Student: The target is the hydrogenase maturation factor HypA from Eubacteriales.

Target sequence: MHELSVTKSVLQLVIKHAEANKVSKVVGVKLEIGEMRDIVEDLMQKCFLFMARGTVAEGAAVKINVIPLTCICRDCNEVFPVDSHKGFDNLSCPKCGGINLVPYTGQEFFIKEIDVV

Starting nanobody sequence: QVQLVESGGGLVQAGGSLRLSCAASGSIYEIALMGWYRQAPGKQRDFLAVIDLSGSTDYADSVKGRFTISRDNAKNTAYLQMNSLKVEDTAVYYCAAIENTPDDKAYWGQGTQVTVSS

This is the structural model for those sequences.
């Protein structure tokens, strides 16, 4: 996922929310983003600073909570963390050794909070 | 202190082309983002285009397909190629930049006038 396009989408949603609720100033945006989205936090914050100029969200603080990557084993229902650098290749359940694994967390993307004045 | 100097503005006929340049100086850091805004008389400053260090770009819908942003990282210079210009593209065009530092400082250029005649 590309930081510029993702940031544009977030900003459009924030502006739409502000217009619908007749908010004149957005001062903060809190995001929850799964680790699998592969978002560079600093770059996304810079993209938002850049693109928000001249909008209701100009100068808003952007906070990103990264949700860690985990899998669930379909054989034994164990939930365990996954090293994002290794991905899913050659991965087995640490409890039962099974290979029937699916992503559990780490794919999230949502706006948790929009702070206004 | 980062200084941005725009050049390449001027008068052009509708349907014509113009290339703007923005040179960044005075920074010991890479410039993480460079881009362009414009402000028509009596209007707000509008986002046009942005480019990052990797060369990834984004555009306002109003200029997508007509305008192309590029950069030369060695020179800390961004370019805006503007094709198929319309009278409504008449504005002051501003360069903007953000350094690749933790403090997220943003800089504006002085602006360059682009006038598109019919």
């Amino acid at each position: 996922m590309h930081e510029l396009s993702v940031t544009k989408s977030v900003l459009q949603l924030v502006i739409k929310h502000a217009e619908a609720n007749k908010v004149s100033k957005v001062v903060g945006v809190k995001l929850e983003i799964g680790e699998m989205r592969d978002i560079v936090e600093d770059l996304m914050q810079k993209c938002f600073l850049f693109m928000a100029r001249g909008t209701v969200a100009e100068g808003a603080a952007v906070k990103i909570n990264v949700i860690p990557l985990t899998c669930i084993c379909r054989d034994c229902n164990e939930v365990f963390p996954v090293d994002s650098h290794k991905g899913f290749d050659n991965l087995s359940c640490p409890k039962c050794g099974g290979i029937n694994l699916v992503p559990y967390t780490g794919q999230e993307f949502f706006i948790k909070e929009i702070d206004v004045v | 202190q980062v200084q941005l100097v725009e050049s390449g503005g001027g008068l052009v006929q509708a349907g014509g082309s113009l290339r703007l340049s923005c040179a960044a100086s005075g920074s010991i850091y890479e410039i993480a983002l460079m881009g362009w805004y414009r402000q028509a008389p009596g209007k707000q400053r509008d986002f046009l285009a942005v480019i990052d260090l990797s060369g990834s770009t984004d555009y306002a819908d109003s200029v997508k397909g007509r305008f192309t942003i590029s950069r030369d990282n060695a020179k800390n210079t961004a370019y805006l190629q503007m094709n198929s210009l319309k009278v409504e593209d008449t504005a002051v065009y501003y360069c903007a930049a953000i350094e690749n530092t933790p403090d997220d400082k943003a800089y504006w250029g002085q602006g360059t006038q682009v006038t598109v005649s019919s």

All structures and effects on binding discussed here are computed, and only experiments could confirm them.

What happens with tryptophan in place of the nanobody's Asp104, numbering sequentially along each chain?

Tutor: The design ranks far worse. Asp104, in CDR3, forms a salt bridge with the target's Lys46, despite lying near the target's like-charged Asp42. With tryptophan, no reliable binding arrangement is predicted. Losing the charge pair or adding a bulky ring could be responsible.

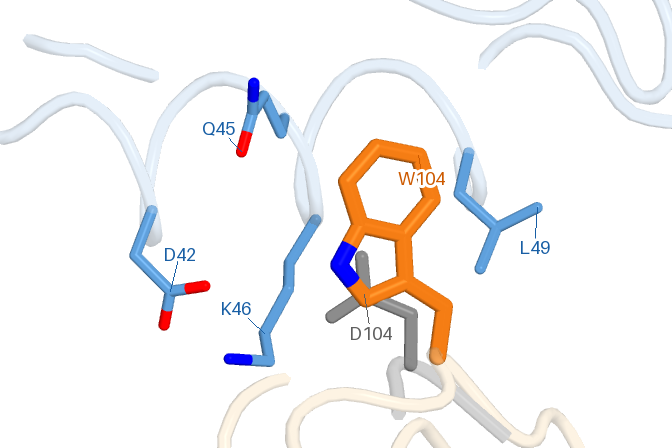
Tryptophan (orange) in place of Asp104 (gray), with the target's Asp42, Gln45, Lys46 and Leu49 in blue. Dashes in these pictures mark polar contacts in a single prediction; some don't hold up in repeat predictions, and the text doesn't count them.

Student: What about isoleucine in place of Leu33, with lysine in place of Ile98?

Tutor: That also ranks far worse. Leu33 in CDR1 and Ile98 in CDR3 both rest against the target's Lys46 and Phe50, with Leu33 also meeting its Cys47 and Ile98 its Leu49. The variant has no dependable placement. A positive charge beside the target's Lys46 may be unwelcome, but the substitutions cannot be judged separately.

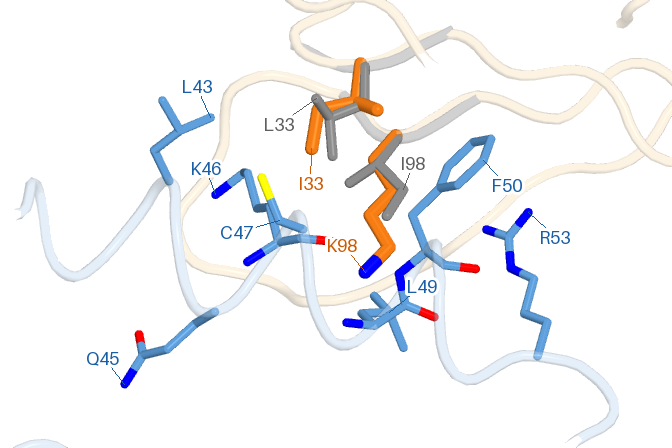
Isoleucine in place of Leu33 and lysine in place of Ile98, overlaid on the earlier pose near the target's Lys46, Cys47, Leu49 and Phe50.

Student: And asparagine in place of Gly35?

Tutor: It ranks far worse than the starting design. Gly35, in CDR1, just grazes the target's Phe50, and with asparagine the complex becomes uncertain. Glycine has no side chain, so it may be leaving room for that ring.

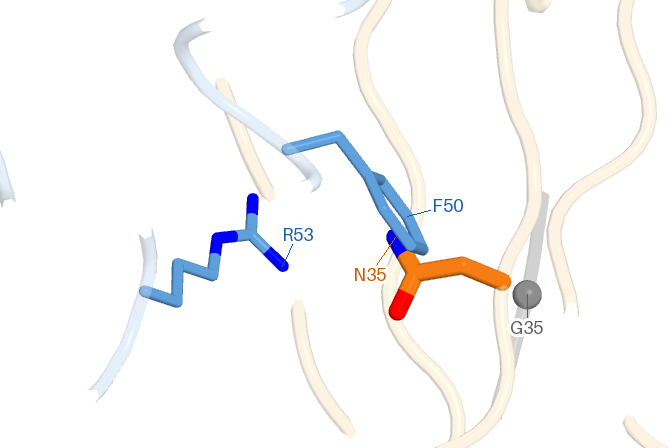
Asparagine in place of Gly35, overlaid on the earlier pose near the target's Phe50 and Arg53.

Student: How does tyrosine in place of Gly35 fare?

Tutor: Far worse too, with no clear binding arrangement. Aromatic rings often stack well together, but tyrosine would probably compete for the space that the target's Phe50 occupies.

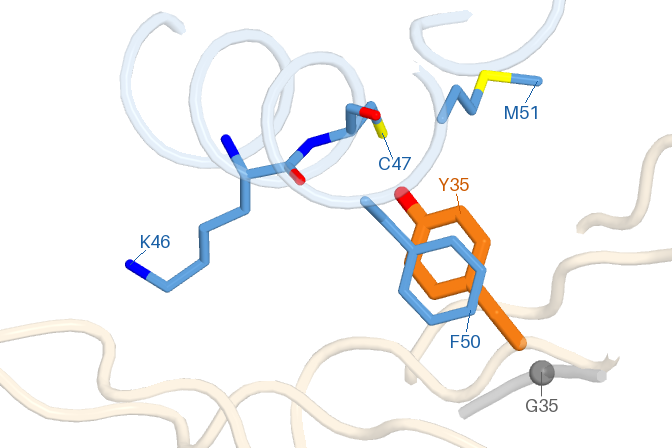
Tyrosine in place of Gly35, overlaid on the earlier pose near the target's Lys46, Cys47, Phe50 and Met51.

Student: And serine in place of Gly35?

Tutor: Even this ranks far worse and leaves the placement unresolved. Small, medium and large replacements fare alike, suggesting that glycine matters for the room it leaves beside the target's Phe50, or for the backbone shape it allows.

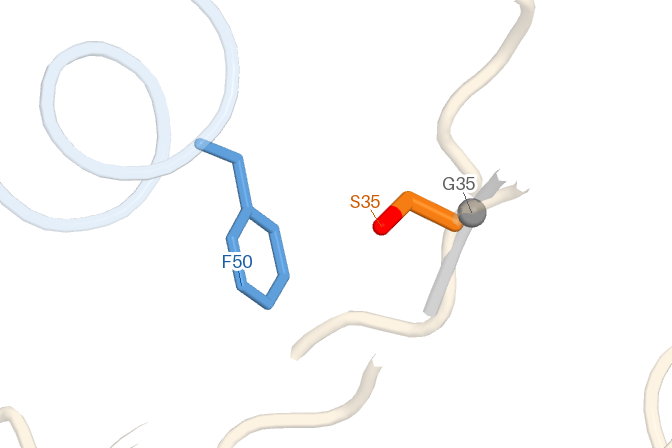
Serine in place of Gly35, with the target's Phe50.

Student: What does asparagine in place of Ala96 do?

Tutor: It ranks worse, so the starting design remains the running best. Ala96, in CDR3, lies against the target's Phe50. Asparagine keeps that contact and adds a hydrogen bond to the target's Arg53, but the nanobody's Phe47 loses the target's Met51. A larger, polar group may disturb the hydrophobic fit more than the new bond repays.

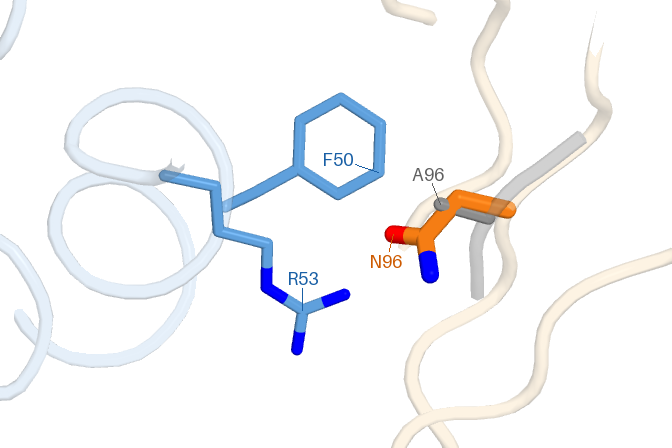
Asparagine in place of Ala96, with the target's Phe50 and Arg53.

Student: What about histidine in place of Asp52?

Tutor: This ranks better and becomes the running best. Asp52, in CDR2, only skims the target's His2, Leu4 and Leu43. Histidine settles against the target's Met1, although the nanobody's Val50 loses the target's Leu4. A mostly neutral ring may suit these largely nonpolar surroundings, but that is a tentative reading.

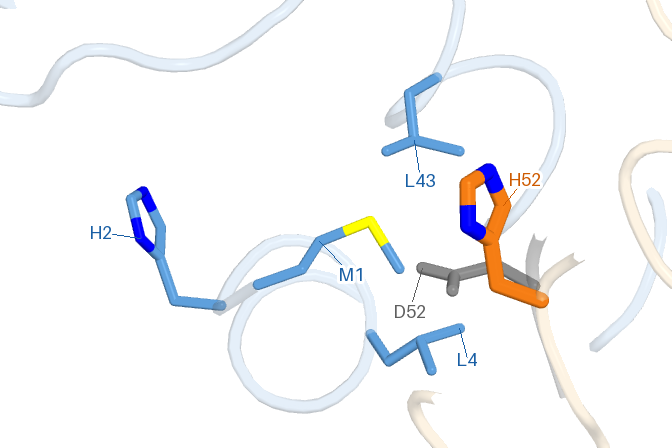
Histidine in place of Asp52, with the target's Met1, His2, Leu4 and Leu43.

Student: Then valine in place of that His52, together with tryptophan in place of Ala106?

Tutor: The pair ranks worse, so His52 and Ala106 stay. Position 52 trades the target's Met1 for its Leu4. In CDR3, where alanine hardly reaches the target's Leu49, tryptophan covers both that residue and Phe50. The nanobody's Val50 and Asp104 also gain the target's Leu4 and Leu49, respectively. These added contacts do not explain the decline, and neither substitution can be singled out.

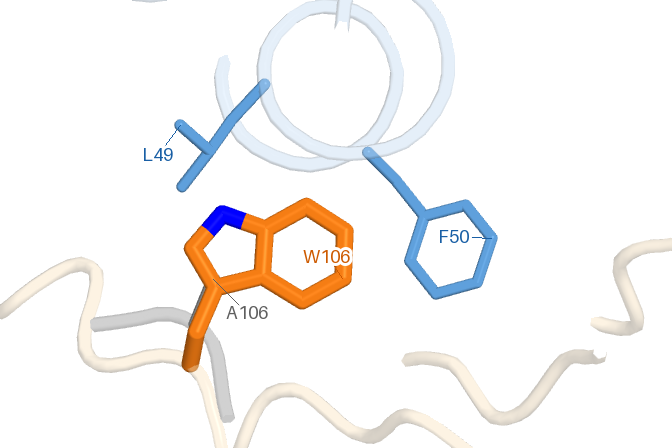
Tryptophan in place of Ala106, with the target's Leu49 and Phe50.

Student: How about glutamate in place of Asp58?

Tutor: The design ranks better, and Glu58 is carried forward. Asp58, in CDR2, forms a salt bridge with the target's Lys8. Glutamate preserves it and also reaches the target's Leu4 and Met51, while the nanobody's Val50 regains Leu4. The extra methylene seems to allow more nonpolar contact without giving up the charge pair.

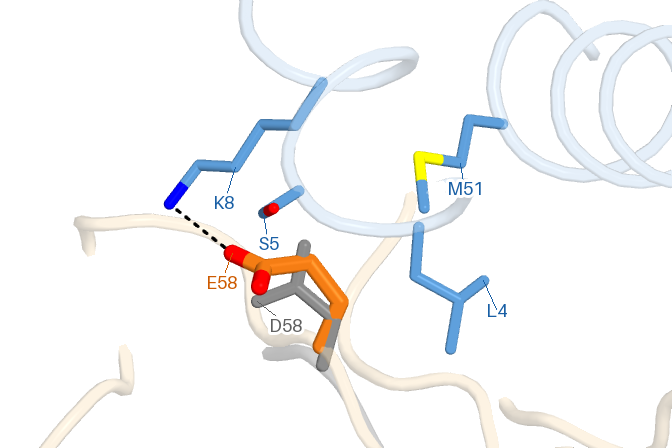
Glutamate in place of Asp58, with the target's Leu4, Ser5, Lys8 and Met51.

Student: And alanine in place of Leu33?

Tutor: That ranks far worse than the running best. Leucine spans the target's Lys46, Cys47 and Phe50, whereas the alanine variant cannot be placed with confidence. A methyl group is probably too short to fill that space.

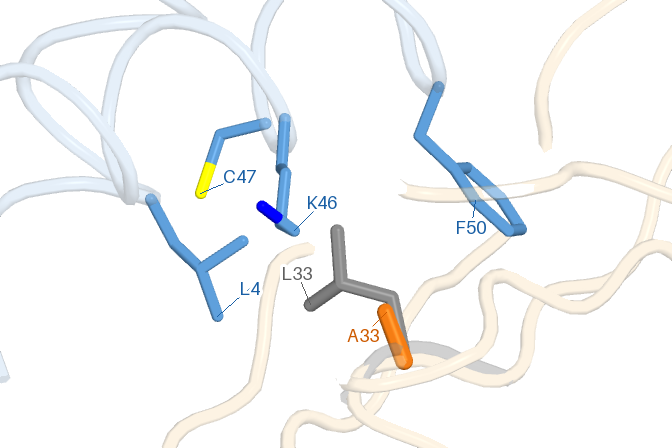
Alanine in place of Leu33, overlaid on the earlier pose near the target's Leu4, Lys46, Cys47 and Phe50.

Student: What happens with asparagine in place of Ser56?

Tutor: The ranking is about the same, and Ser56 stays. This CDR2 serine touches the target's Met1 and hydrogen-bonds to its backbone. Asparagine keeps the contact without the bond, which suggests that the bond contributes little.

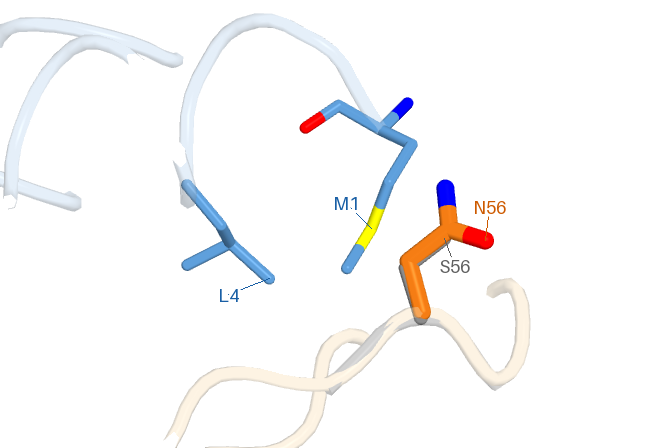
Asparagine in place of Ser56, with the target's Met1 and Leu4.

Student: What about serine in place of Thr101, with leucine in place of Ala106?

Tutor: Together they rank better, and both join the running best. In CDR3, Ser101 keeps threonine's hydrogen bond to the target's Lys46, made through the nanobody's backbone. Ala106 only brushes the target's Leu49 and Arg53, whereas leucine sits against its Phe50 and Arg53. Meanwhile, the nanobody's Ser56 loses its bond to the target's Met1, and Glu58 loses the target's Met51. Fuller coverage of Phe50 is a plausible benefit, but neither substitution is tested alone.

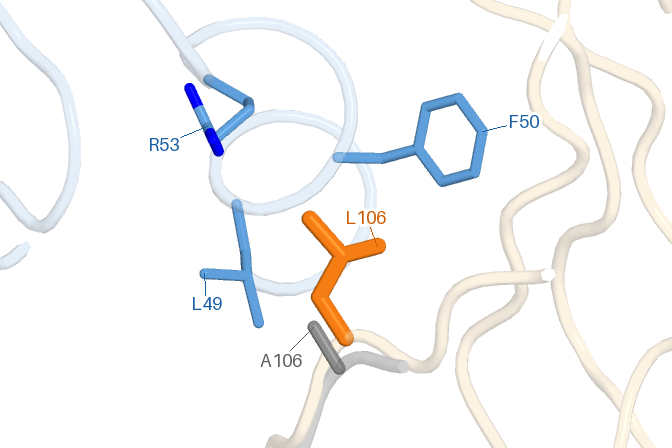
Leucine in place of Ala106, with the target's Leu49, Phe50 and Arg53.

Student: How does alanine in place of Leu33 fare in this updated design?

Tutor: Again it ranks far worse, without a trustworthy predicted complex. Adding Leu106 beside the target's Phe50 apparently cannot make up for removing leucine's contacts with the target's Lys46, Cys47 and Phe50.

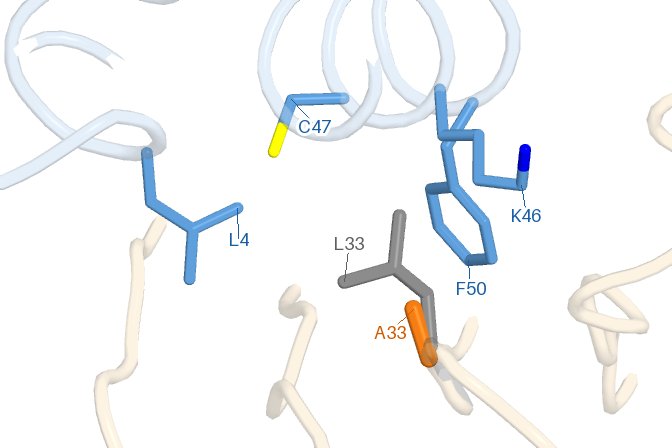
Alanine in place of Leu33, overlaid on the preceding pose near the target's Leu4, Lys46, Cys47 and Phe50.

Student: And proline in place of Ala97, with valine in place of Ile98?

Tutor: This combination ranks far worse. In CDR3, Ala97 scarcely meets the target's Phe50, while Ile98 lies against its Lys46, Leu49 and Phe50. The variant's placement is uncertain. Proline could distort the backbone, or the shorter valine could leave a gap, and this trial cannot distinguish the two.

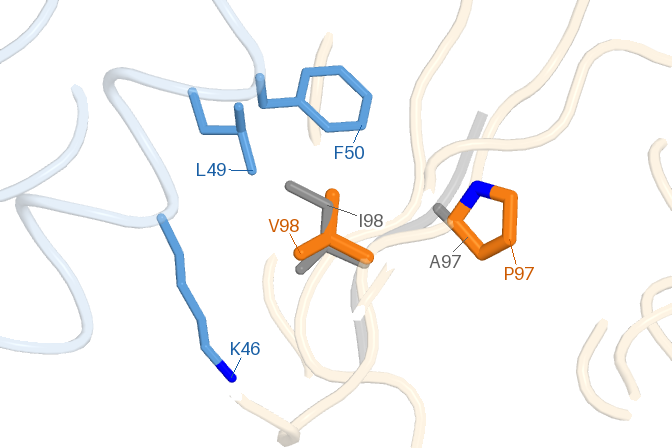
Proline in place of Ala97 and valine in place of Ile98, with the target's Lys46, Leu49 and Phe50.

Student: What does asparagine in place of Lys105 do?

Tutor: It leaves the ranking essentially unchanged, so Lys105 is retained. This CDR3 lysine makes only glancing contact with the target's Leu49, and asparagine makes no consistent contact at all. The position appears peripheral.

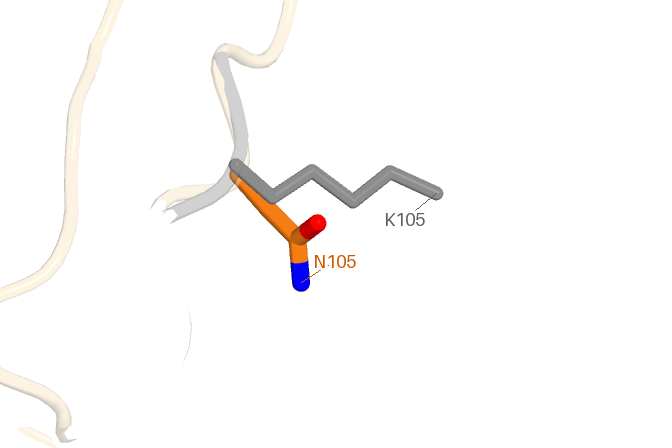
Asparagine in place of Lys105, with no target residue close enough to be drawn.

Student: How about leucine in place of Ala96?

Tutor: The result ranks far worse. Alanine fits against the target's Phe50, while leucine yields no dependable arrangement. Since polar asparagine and nonpolar leucine both lose ground here, size looks like the shared problem.

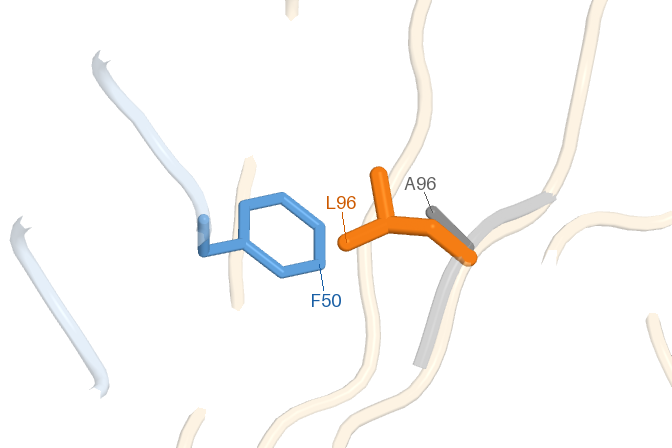
Leucine in place of Ala96, overlaid on the earlier pose beside the target's Phe50.

Student: And isoleucine in place of Leu33, with phenylalanine in place of Ala96?

Tutor: They rank far worse, and the predicted complex is unreliable. Both original residues touch the target's Phe50. Crowding by phenylalanine would fit the other results at position 96, but isoleucine's different branching could also matter. Isoleucine is never tested alone at position 33, so its effect remains open.

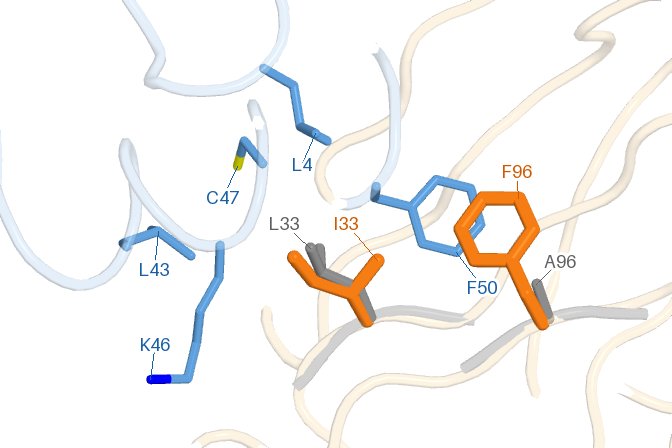
Isoleucine in place of Leu33 and phenylalanine in place of Ala96, overlaid on the earlier pose near the target's Lys46, Cys47 and Phe50.

Student: What about aspartate in place of His52, with aspartate in place of Asn100?

Tutor: The pair ranks about level with the running best and is not adopted. His52, by now against the target's Leu43, gives way to an aspartate touching its Leu4, and the nanobody's Ser56 recovers its hydrogen bond to the target's Met1 backbone. In CDR3, Asn100 lightly touches the target's Lys46, whereas Asp100 lies near its like-charged Asp42. The effects may offset one another, or histidine may matter less in this design than it did earlier.

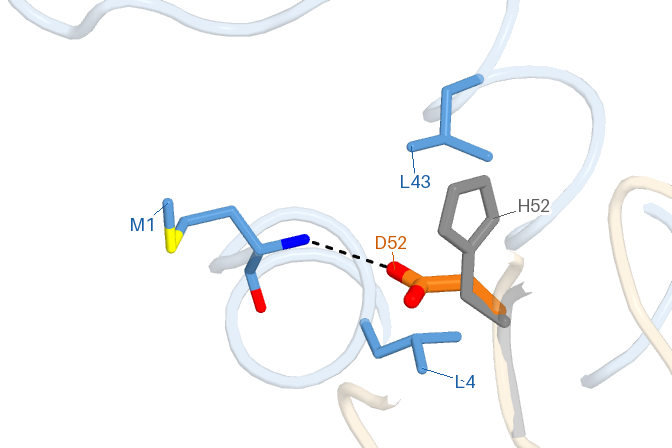
Aspartate in place of His52, with the target's Met1, Leu4 and Leu43.

Student: Which design is best overall?

Tutor: The one carrying His52, Glu58, Ser101 and Leu106. It ranks far better than the starting nanobody, and its interface is predicted with confidence.

Final sequence: QVQLVESGGGLVQAGGSLRLSCAASGSIYEIALMGWYRQAPGKQRDFLAVIHLSGSTEYADSVKGRFTISRDNAKNTAYLQMNSLKVEDTAVYYCAAIENSPDDKLYWGQGTQVTVSS

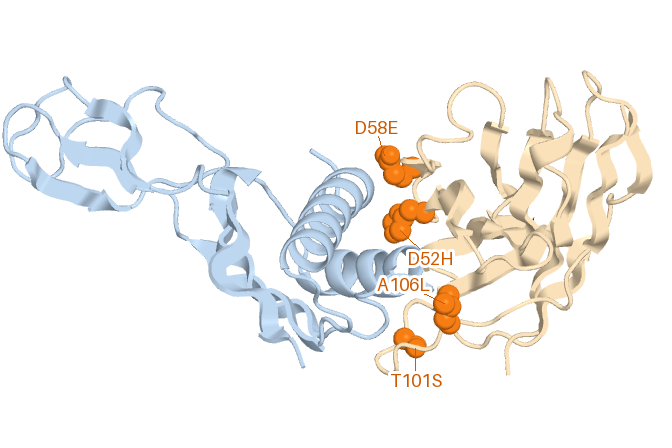
The whole final complex, with the target pale blue, the nanobody pale orange and the side chains that differ from the start as orange spheres.

Student: What does this target want from a binder?

Tutor: The predictions favor a close, mostly hydrophobic fit around the target's Phe50. The nanobody supplies it with Leu33, Val50, Ala96, Ile98 and Leu106, plus the framework's Phe47 and Tyr37, the latter also hydrogen-bonding to Phe50's backbone. Size appears decisive: position 33 favors leucine over alanine, while positions 35 and 96 favor staying as small as glycine and alanine. Alongside, the nanobody's Tyr37, Leu106 and Trp108 rest against the target's Arg53.

The predictions also favor acidic partners for the target's lysines. Its Lys8 pairs with the nanobody's Glu58 and Asp61 and hydrogen-bonds to the backbone of Tyr59. Its Lys46 pairs with the nanobody's Asp104 and hydrogen-bonds to the backbone of Ser101. Glutamate is preferred to aspartate at position 58, histidine has a less certain advantage at 52, and positions 56 and 105 tolerate asparagine.

For predicted binding, avoid enlarging positions 35 and 96, trimming Leu33 or exchanging Asp104 for a bulky aromatic, and be cautious about altering Ile98. Extra contacts or hydrogen bonds are no guarantee of a better ranking.